Q: A glutamate on one of the target's helices lies against both a phenylalanine and a lysine of the antibody. It belongs to an XRE family transcriptional regulator from Limnoglobus roseus, possibly a single domain of it.

The target sequence is: MAAEQFRVTFADKLTALRVESGLTPQQLADKTGVPLATIRRLEAGKNKRSPSWGLVVRLAAGVGVPCRVFSVCWEQEEQAGETR

The starting antibody Fv is: VH: QVQLTESGPGLVAPSQSLSITCTVSGFSLSEITVHWVRQPPGKGLEWLVVIFARGKTNYNSALKSRLSISKDNSKSQVFLKMNSLQTDDTAMYYCARQHTFDYWGQGTTLTVSS VL: DIELTQSPATLSVTPGDSVSLSCRASQSIDIDLHWYQQKSHESPRLLIKYADILESGIPSRFSGSGSGTDFTLSINSVETEDFGMYFCQQVYTFPYTFGGGTKLEIK

A model of the two together, with the target as the first chain:
Amino acid sequence: MAAEQFRVTFADKLTALRVESGLTPQQLADKTGVPLATIRRLEAGKNKRSPSWGLVVRLAAGVGVPCRVFSVCWEQEEQAGETR
Amino acid sequence: QVQLTESGPGLVAPSQSLSITCTVSGFSLSEITVHWVRQPPGKGLEWLVVIFARGKTNYNSALKSRLSISKDNSKSQVFLKMNSLQTDDTAMYYCARQHTFDYWGQGTTLTVSS
Amino acid sequence: DIELTQSPATLSVTPGDSVSLSCRASQSIDIDLHWYQQKSHESPRLLIKYADILESGIPSRFSGSGSGTDFTLSINSVETEDFGMYFCQQVYTFPYTFGGGTKLEIK
């Protein structure tokens, strides 16, 4: 199926970028002002709701990437999730 | 479907070098992190190295002087090179993806024997 | 390096028994622990991620608990397909490390 070829969830993307940056979840929380519990929930995939754009902007800045690096997650998840 | 497949030489003499390839499908190496892990026969698992989606690497320091990882995103291949092979490098070699290690290849056996 | 100590080394049970497997870390790893099953001549299979999250496609009889240094994998009503090796792995800090494993075998 075409949508499954690019299965990159927000959880996986955030985790990979944080680890690549050498940051613990606590260090990312401190750097971004995002609560640790929120970062843990996002990386665990426990919350399927899309994060707000403001949250994405803060997280992207924290891991040193443009916000658009995360946009592929919504394009893939939106296509898969829209397969109602 | 997500798949990882390792391939390598099988049998190599001590002191030689080896190159093992992980070929992936169902995802893009430009978006996904890949790890190498080995398992000596009848023993546990040893993490070797990671290559991140954007190309940064982190090596197990115990092996760093002998390991090199690279990839070719357009060919969907990750390469592990290991120099100065010894008999205790005999193991099954796996590639796995992401920091959850949610998908693993079937593994390829390396035997280092004179 | 963070050491993970799994116990017991071998656990002999009858299908239908409920069991718990232990993984203890040499320092706190928060919830950054994964559990794997490995059957003979197969690659590892992810069961539980981040201590207590069941991976998609894994039967609900598997569950995980713990945080910090002490972690447990539980199997409620063991089935014949569950026999094999079980490994824990920490992903708290590099190098990532695995426990030595627990063999789950038929009594």

How should its designs be read?

A: Every structure and binding effect here is computed, with nothing measured. Numbering runs sequentially along each chain. Antibody residues are marked heavy or light, and unmarked ones, like that glutamate, Glu20, are the target's.

Q: What does changing heavy threonine 100 to phenylalanine do? The threonine, in CDR-H3, only grazes Asp12.

A: It is predicted to be harmful. The ring lies against Ala16, Leu17 and Glu20, but the antibody sits differently, suggesting that the original arrangement has no room for it.

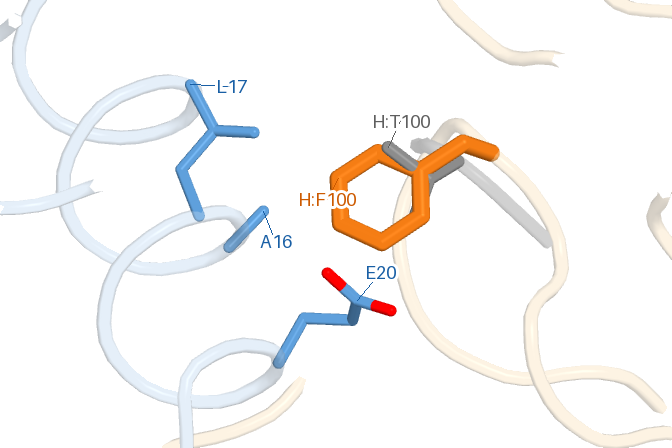
Heavy threonine 100 to phenylalanine near Ala16, Leu17 and Glu20, with the old binder laid onto the new pose, the old side chain gray, the new orange and target residues blue. In every panel, a dashed line is a polar contact in that particular model; the description keeps to bonds found in a majority of the models.

Q: What about heavy glutamate 31 to tryptophan with heavy arginine 54 to valine? The glutamate, in CDR-H1, touches Val8 and pairs with Lys13. The arginine, in CDR-H2, skims Leu17, Glu20 and Val65.

A: Predicted binding is much weaker, and the model cannot place the antibody reliably. Removing charges beside charged target residues may be costly, but neither change can be blamed individually.

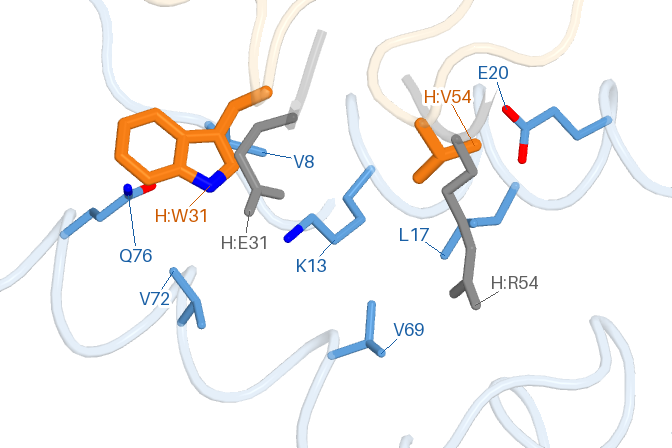
Heavy glutamate 31 to tryptophan and heavy arginine 54 to valine, with Val8, Lys13, Leu17 and Glu20.

Q: How does light aspartate 32 to tyrosine fare with light aspartate 52 to serine? These aspartates, in CDR-L1 and CDR-L2, form salt bridges with Arg40 and Lys46 respectively.

A: Predicted binding is stronger, making this the current lead. Light Tyr32 rests on Pro25 and hydrogen-bonds to Glu43, while light Ser52 hardly reaches Lys46. Light Tyr50 gains contact with Glu43, including a backbone hydrogen bond, and light Tyr92 meets Thr24. Heavy Ile32 leaves Val8, and heavy Asp102 no longer sits close to the like-charged Asp12. The broader fit plausibly outweighs the lost salt bridges, though the credit belongs to the pair.

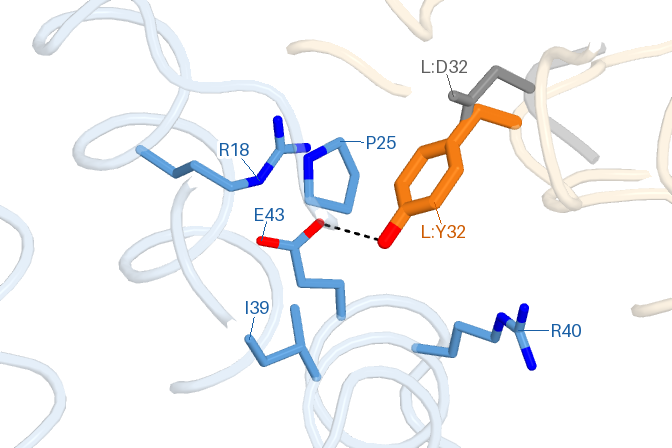
Light aspartate 32 to tyrosine, with Pro25, Arg40 and Glu43.

Q: With both carried forward, what follows from heavy lysine 56 to glutamate? This CDR-H2 lysine lies along Glu20 and hydrogen-bonds to its backbone.

A: The change is predicted to be very harmful. Heavy Glu56 still touches Glu20, but the hydrogen bond is gone and two negative charges now meet, which probably explains the loss.

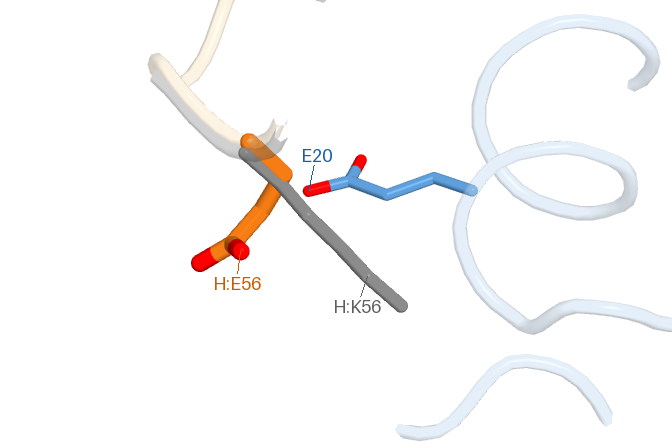
Heavy lysine 56 to glutamate, beside Glu20.

Q: Take heavy threonine 100 to tyrosine, light aspartate 30 to glutamate, light tyrosine 50 to tryptophan and light tyrosine 92 to arginine. In the current lead, the threonine has no stable contact and the aspartate pairs with Arg40. Light Tyr50 holds Glu43 and Ala44, and light Tyr92 covers Thr24 and Pro25. What happens?

A: Predicted binding is far weaker, with no trustworthy pose from which to read contacts. Replacing two well-seated tyrosines while adding bulk to CDR-H3 may disrupt the fit, but the cause is unresolved.

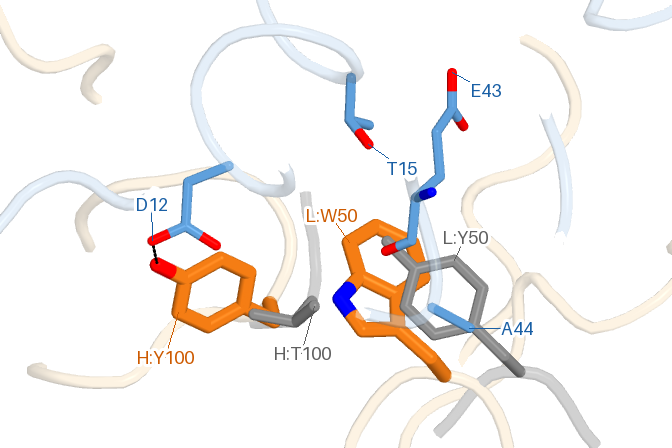
Light tyrosine 50 to tryptophan and heavy threonine 100 to tyrosine, with Asp12, Thr15, Glu43 and Ala44.

Q: And light tyrosine 96 to tryptophan? This CDR-L3 tyrosine just brushes Val19.

A: It is predicted to be harmless, with no clear gain, so the current lead stays. The larger ring does settle against Val19, but added contact need not improve a design.

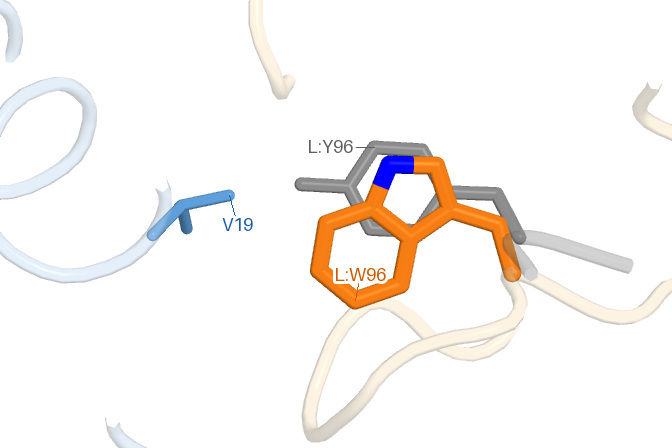
Light tyrosine 96 to tryptophan, beside Val19.

Q: What comes of heavy glutamine 98 to histidine, heavy histidine 99 to leucine, light serine 52 to aspartate and light tyrosine 96 to valine? In CDR-H3, the glutamine touches Asp12 and the histidine spans Thr15, Ala16 and Val19. The light residues only skim Lys46 and Val19 respectively.

A: Together they are predicted to be harmful. Heavy His98 keeps Asp12, light Asp52 regains its salt bridge to Lys46, and heavy Phe27 meets Phe6. However, heavy Leu99 misses Ala16 and light Val96 has no lasting contact. Thinner coverage of that helix may outweigh the gains.

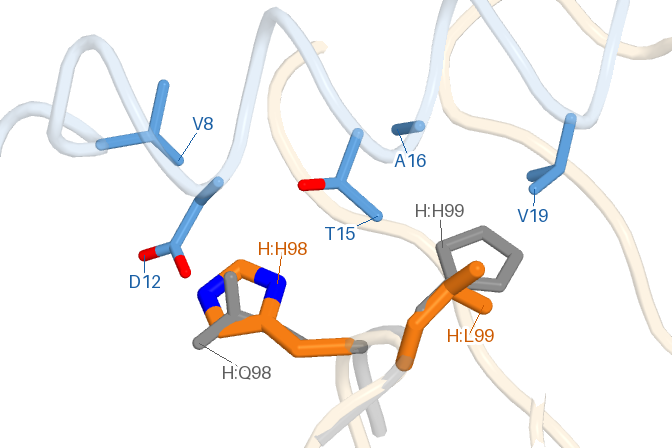
Heavy histidine 99 to leucine and heavy glutamine 98 to histidine, with Asp12, Thr15, Ala16 and Val19.

Q: What about heavy histidine 99 to serine alone, at that same spot over Thr15, Ala16 and Val19?

A: Predicted binding is weaker. Serine scarcely reaches Thr15 and Val19 and loses Ala16. The position seems to need a side chain broad enough to cover all three.

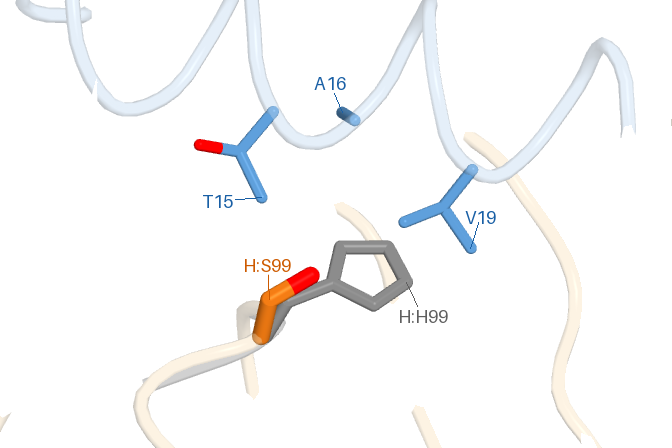
Heavy histidine 99 to serine, with Thr15, Ala16 and Val19.

Q: Heavy glutamate 31 to glutamine alters the residue that forms a salt bridge with Lys13. How does it fare?

A: It is predicted to be harmless, ranking about level with the current lead, which stays. Glutamine hydrogen-bonds to Lys13 and touches Phe6, so a neutral polar group can apparently stand in for the charge.

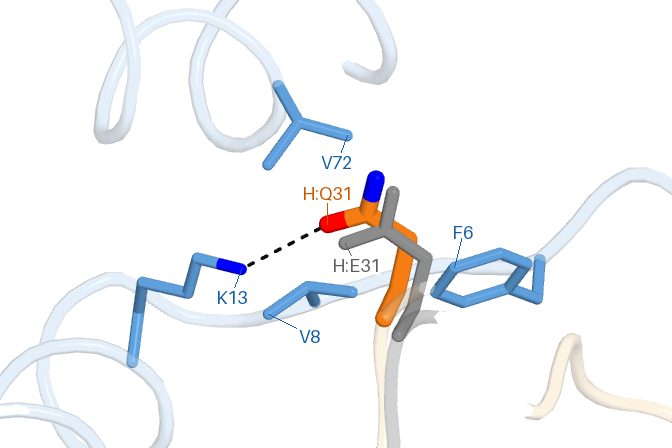
Heavy glutamate 31 to glutamine, with Phe6, Val8 and Lys13.

Q: Consider heavy glycine 26 to leucine, heavy phenylalanine 27 to leucine, heavy threonine 100 to methionine and light tyrosine 50 to tryptophan. Only the tyrosine has steady contacts, with Glu43 and Ala44. What is the effect?

A: The set is predicted to be very harmful. Both leucines reach Phe6, and the methionine grazes Asp12. Light Trp50 keeps Ala44 but loses Glu43, backbone hydrogen bond included. That is a plausible cause, though it is not isolated.

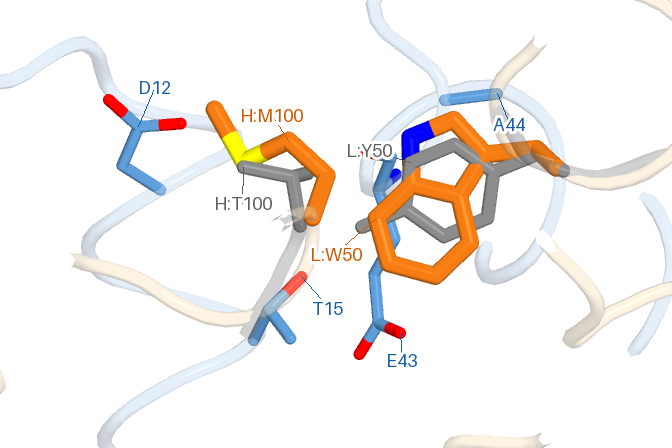
Light tyrosine 50 to tryptophan and heavy threonine 100 to methionine, with Asp12, Thr15, Glu43 and Ala44.

Q: What of heavy threonine 33 to arginine, heavy histidine 99 to phenylalanine, light tyrosine 50 to tryptophan and light serine 52 to proline? The threonine skims Ala16 and the serine Lys46. The histidine covers Thr15, Ala16 and Val19, and the tyrosine Glu43 and Ala44.

A: Predicted binding is much weaker, and the pose is too uncertain to interpret. Larger side chains could crowd the interface, and proline could distort CDR-L2, but these are conjectures.

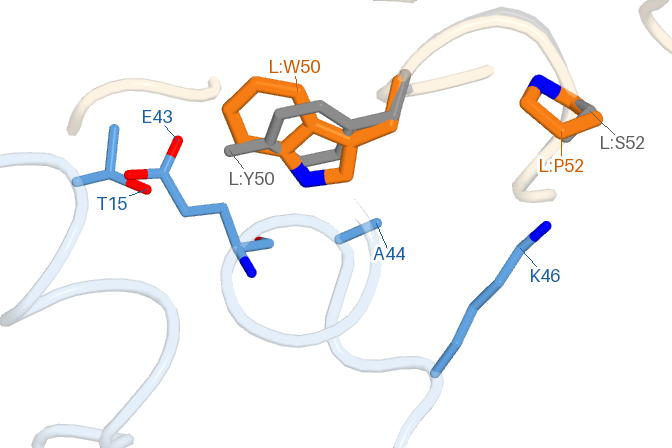
Light tyrosine 50 to tryptophan and light serine 52 to proline, laid onto the earlier design's pose, with Glu43, Ala44 and Lys46.

Q: Another design combines heavy threonine 33 to phenylalanine, light tyrosine 32 to threonine, light tyrosine 50 to histidine and light isoleucine 53 to serine. Heavy Thr33 brushes Ala16, and light Tyr32 meets Pro25 and Glu43. Light Tyr50 holds Glu43 and Ala44, and light Ile53 touches Ala44 and Lys46. How does it compare?

A: Predicted binding is far weaker. Heavy Phe33 sits on Ala16, which heavy His99 loses. Light Thr32 hardly reaches Pro25, and light Tyr92 slips off it. Light His50 keeps only Ala44, and light Ser53 makes only faint contact. Both tyrosine hydrogen bonds to Glu43 vanish, so the light chain has probably lost much of its grip.

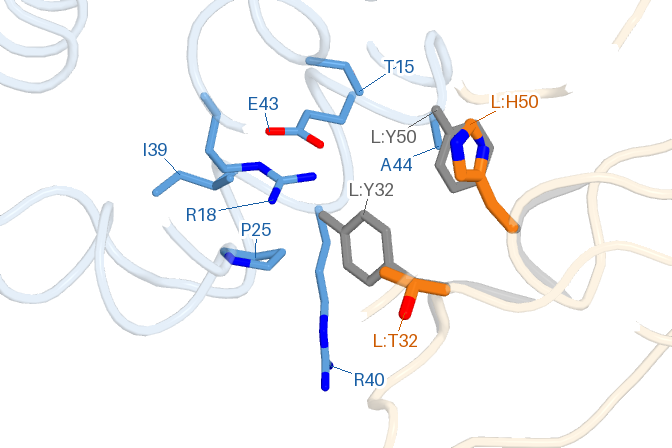
Light tyrosine 50 to histidine and light tyrosine 32 to threonine, with Pro25, Arg40, Glu43 and Ala44.

Q: What does light isoleucine 53 to valine do alone, where CDR-L2 meets Ala44 and Lys46?

A: It is predicted to be helpful, and the design becomes the current lead. Valine keeps Lys46 and gives up Ala44. The shorter side chain may fit more easily, but the contacts do not explain the gain.

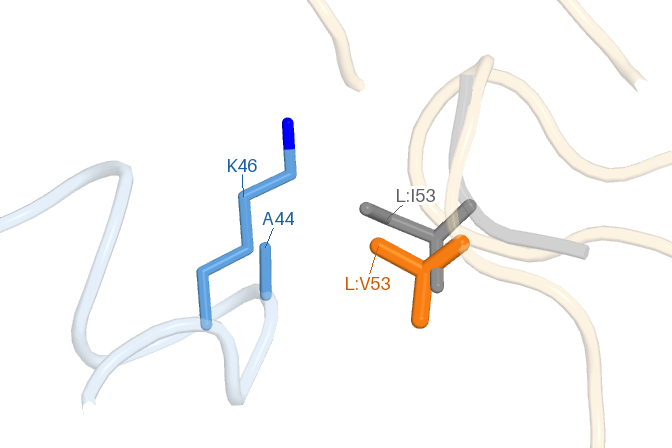
Light isoleucine 53 to valine, with Ala44 and Lys46.

Q: On top of that come heavy phenylalanine 27 to arginine, heavy glutamate 31 to aspartate, heavy alanine 53 to aspartate and light isoleucine 29 to valine. Only the glutamate has stable contacts, pairing with Lys13 and touching Val72. What results?

A: Predicted binding is stronger, and all four enter the current lead. Heavy Asp31 lies against Arg7 and Val8, forming a salt bridge with Arg7. Heavy Asp53 takes over Lys13, despite sitting near the like-charged Glu20, and heavy Arg54 settles onto Leu17. Heavy Arg27 skims Gln5, Phe6 and Arg7, while light Val29 has no steady contact. Pairing with both positive residues may account for the gain, though no change is isolated.

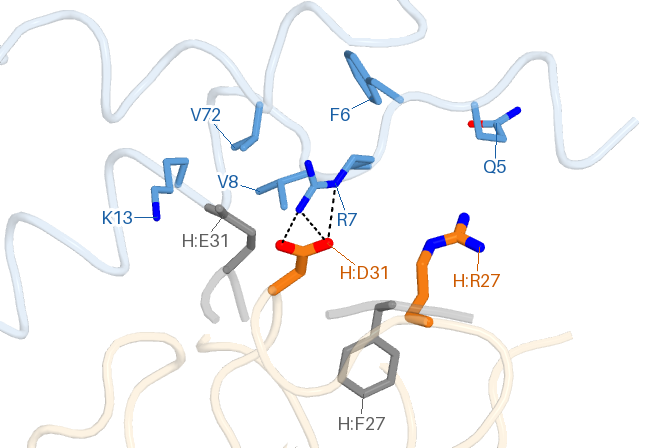
Heavy glutamate 31 to aspartate and heavy phenylalanine 27 to arginine, with Gln5, Phe6, Arg7, Val8 and Lys13.

Q: What about heavy arginine 54 to phenylalanine? The arginine now lies across Leu17 and Glu20, with a salt bridge to the latter.

A: This is predicted to be very harmful. The ring touches Ala16 and Leu17, and heavy Phe52 gains Ala16, but the salt bridge disappears. Heavy Lys56 also loses its hydrogen bond to Glu20, and heavy Asp31 its bridge to Arg7. Although heavy Asp53 no longer crowds Glu20, the arginine seems to support a polar network that hydrophobic contact cannot replace.

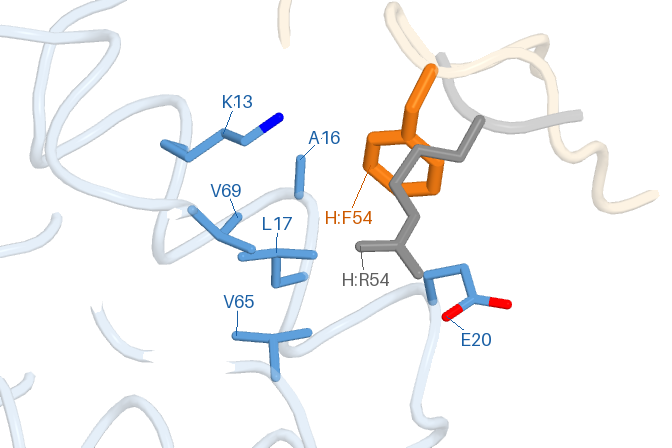
Heavy arginine 54 to phenylalanine, with Lys13, Ala16, Leu17 and Glu20.

Q: And heavy threonine 33 to serine, heavy phenylalanine 52 to methionine, heavy arginine 54 to lysine and light serine 52 to arginine? The threonine grazes Ala16 and the serine Lys46. The phenylalanine covers Val19 and Glu20, and the arginine holds Leu17 and Glu20.

A: Predicted binding is much weaker. Heavy Met52 keeps both contacts, but heavy Ser33 and light Arg52 make no steady ones. Heavy Lys54 touches Glu20 without a salt bridge and misses Leu17, and heavy Asp31 again loses its bridge to Arg7. Positive charge alone may not replace arginine's reach, though the other changes could contribute.

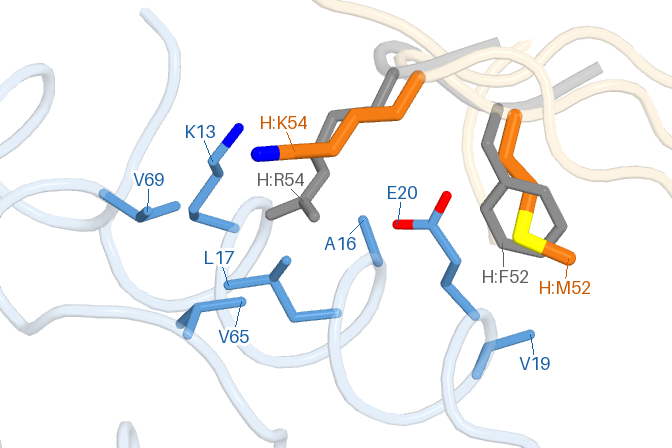
Heavy arginine 54 to lysine and heavy phenylalanine 52 to methionine, with Leu17, Val19 and Glu20.

Q: Which design ranks best overall?

A: The one carrying heavy Arg27, Asp31 and Asp53 with light Val29, Tyr32, Ser52 and Val53. Its predicted binding is much stronger than the starting antibody's, and its interface is modelled confidently.

Its sequence is: VH: QVQLTESGPGLVAPSQSLSITCTVSGRSLSDITVHWVRQPPGKGLEWLVVIFDRGKTNYNSALKSRLSISKDNSKSQVFLKMNSLQTDDTAMYYCARQHTFDYWGQGTTLTVSS VL: DIELTQSPATLSVTPGDSVSLSCRASQSVDIYLHWYQQKSHESPRLLIKYASVLESGIPSRFSGSGSGTDFTLSINSVETEDFGMYFCQQVYTFPYTFGGGTKLEIK

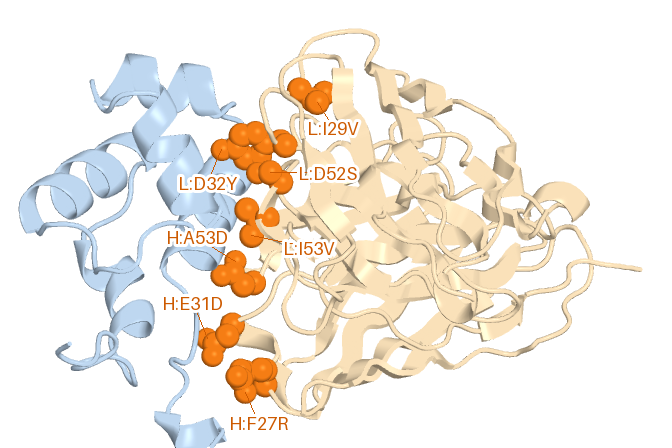
The whole final complex, with the target pale blue, the binder pale orange and side chains that differ from the start as orange spheres.

Q: What does this target want from a binder?

A: Around Glu20, the predictions favor arginine at heavy 54 and lysine at heavy 56. They favor histidine at heavy 99, spanning Thr15, Ala16 and Val19, with heavy Phe52 and light Phe94 also covering Val19. Aspartates at heavy 31 and 53 suit Arg7 and Lys13, though they arrive as part of a group.

Across the light chain, the favored design has tyrosines at 32, 50 and 92 over Thr24, Pro25, Glu43 and Ala44. Light Asp30 pairs with Arg40, and a compact valine at light 53 meets Lys46.

The predictions argue against an acid at heavy 56, a hydrophobic replacement at heavy 54, a small side chain at heavy 99 and bulk at heavy 100. Every design replacing light Tyr50 also fares much worse, though always alongside other changes.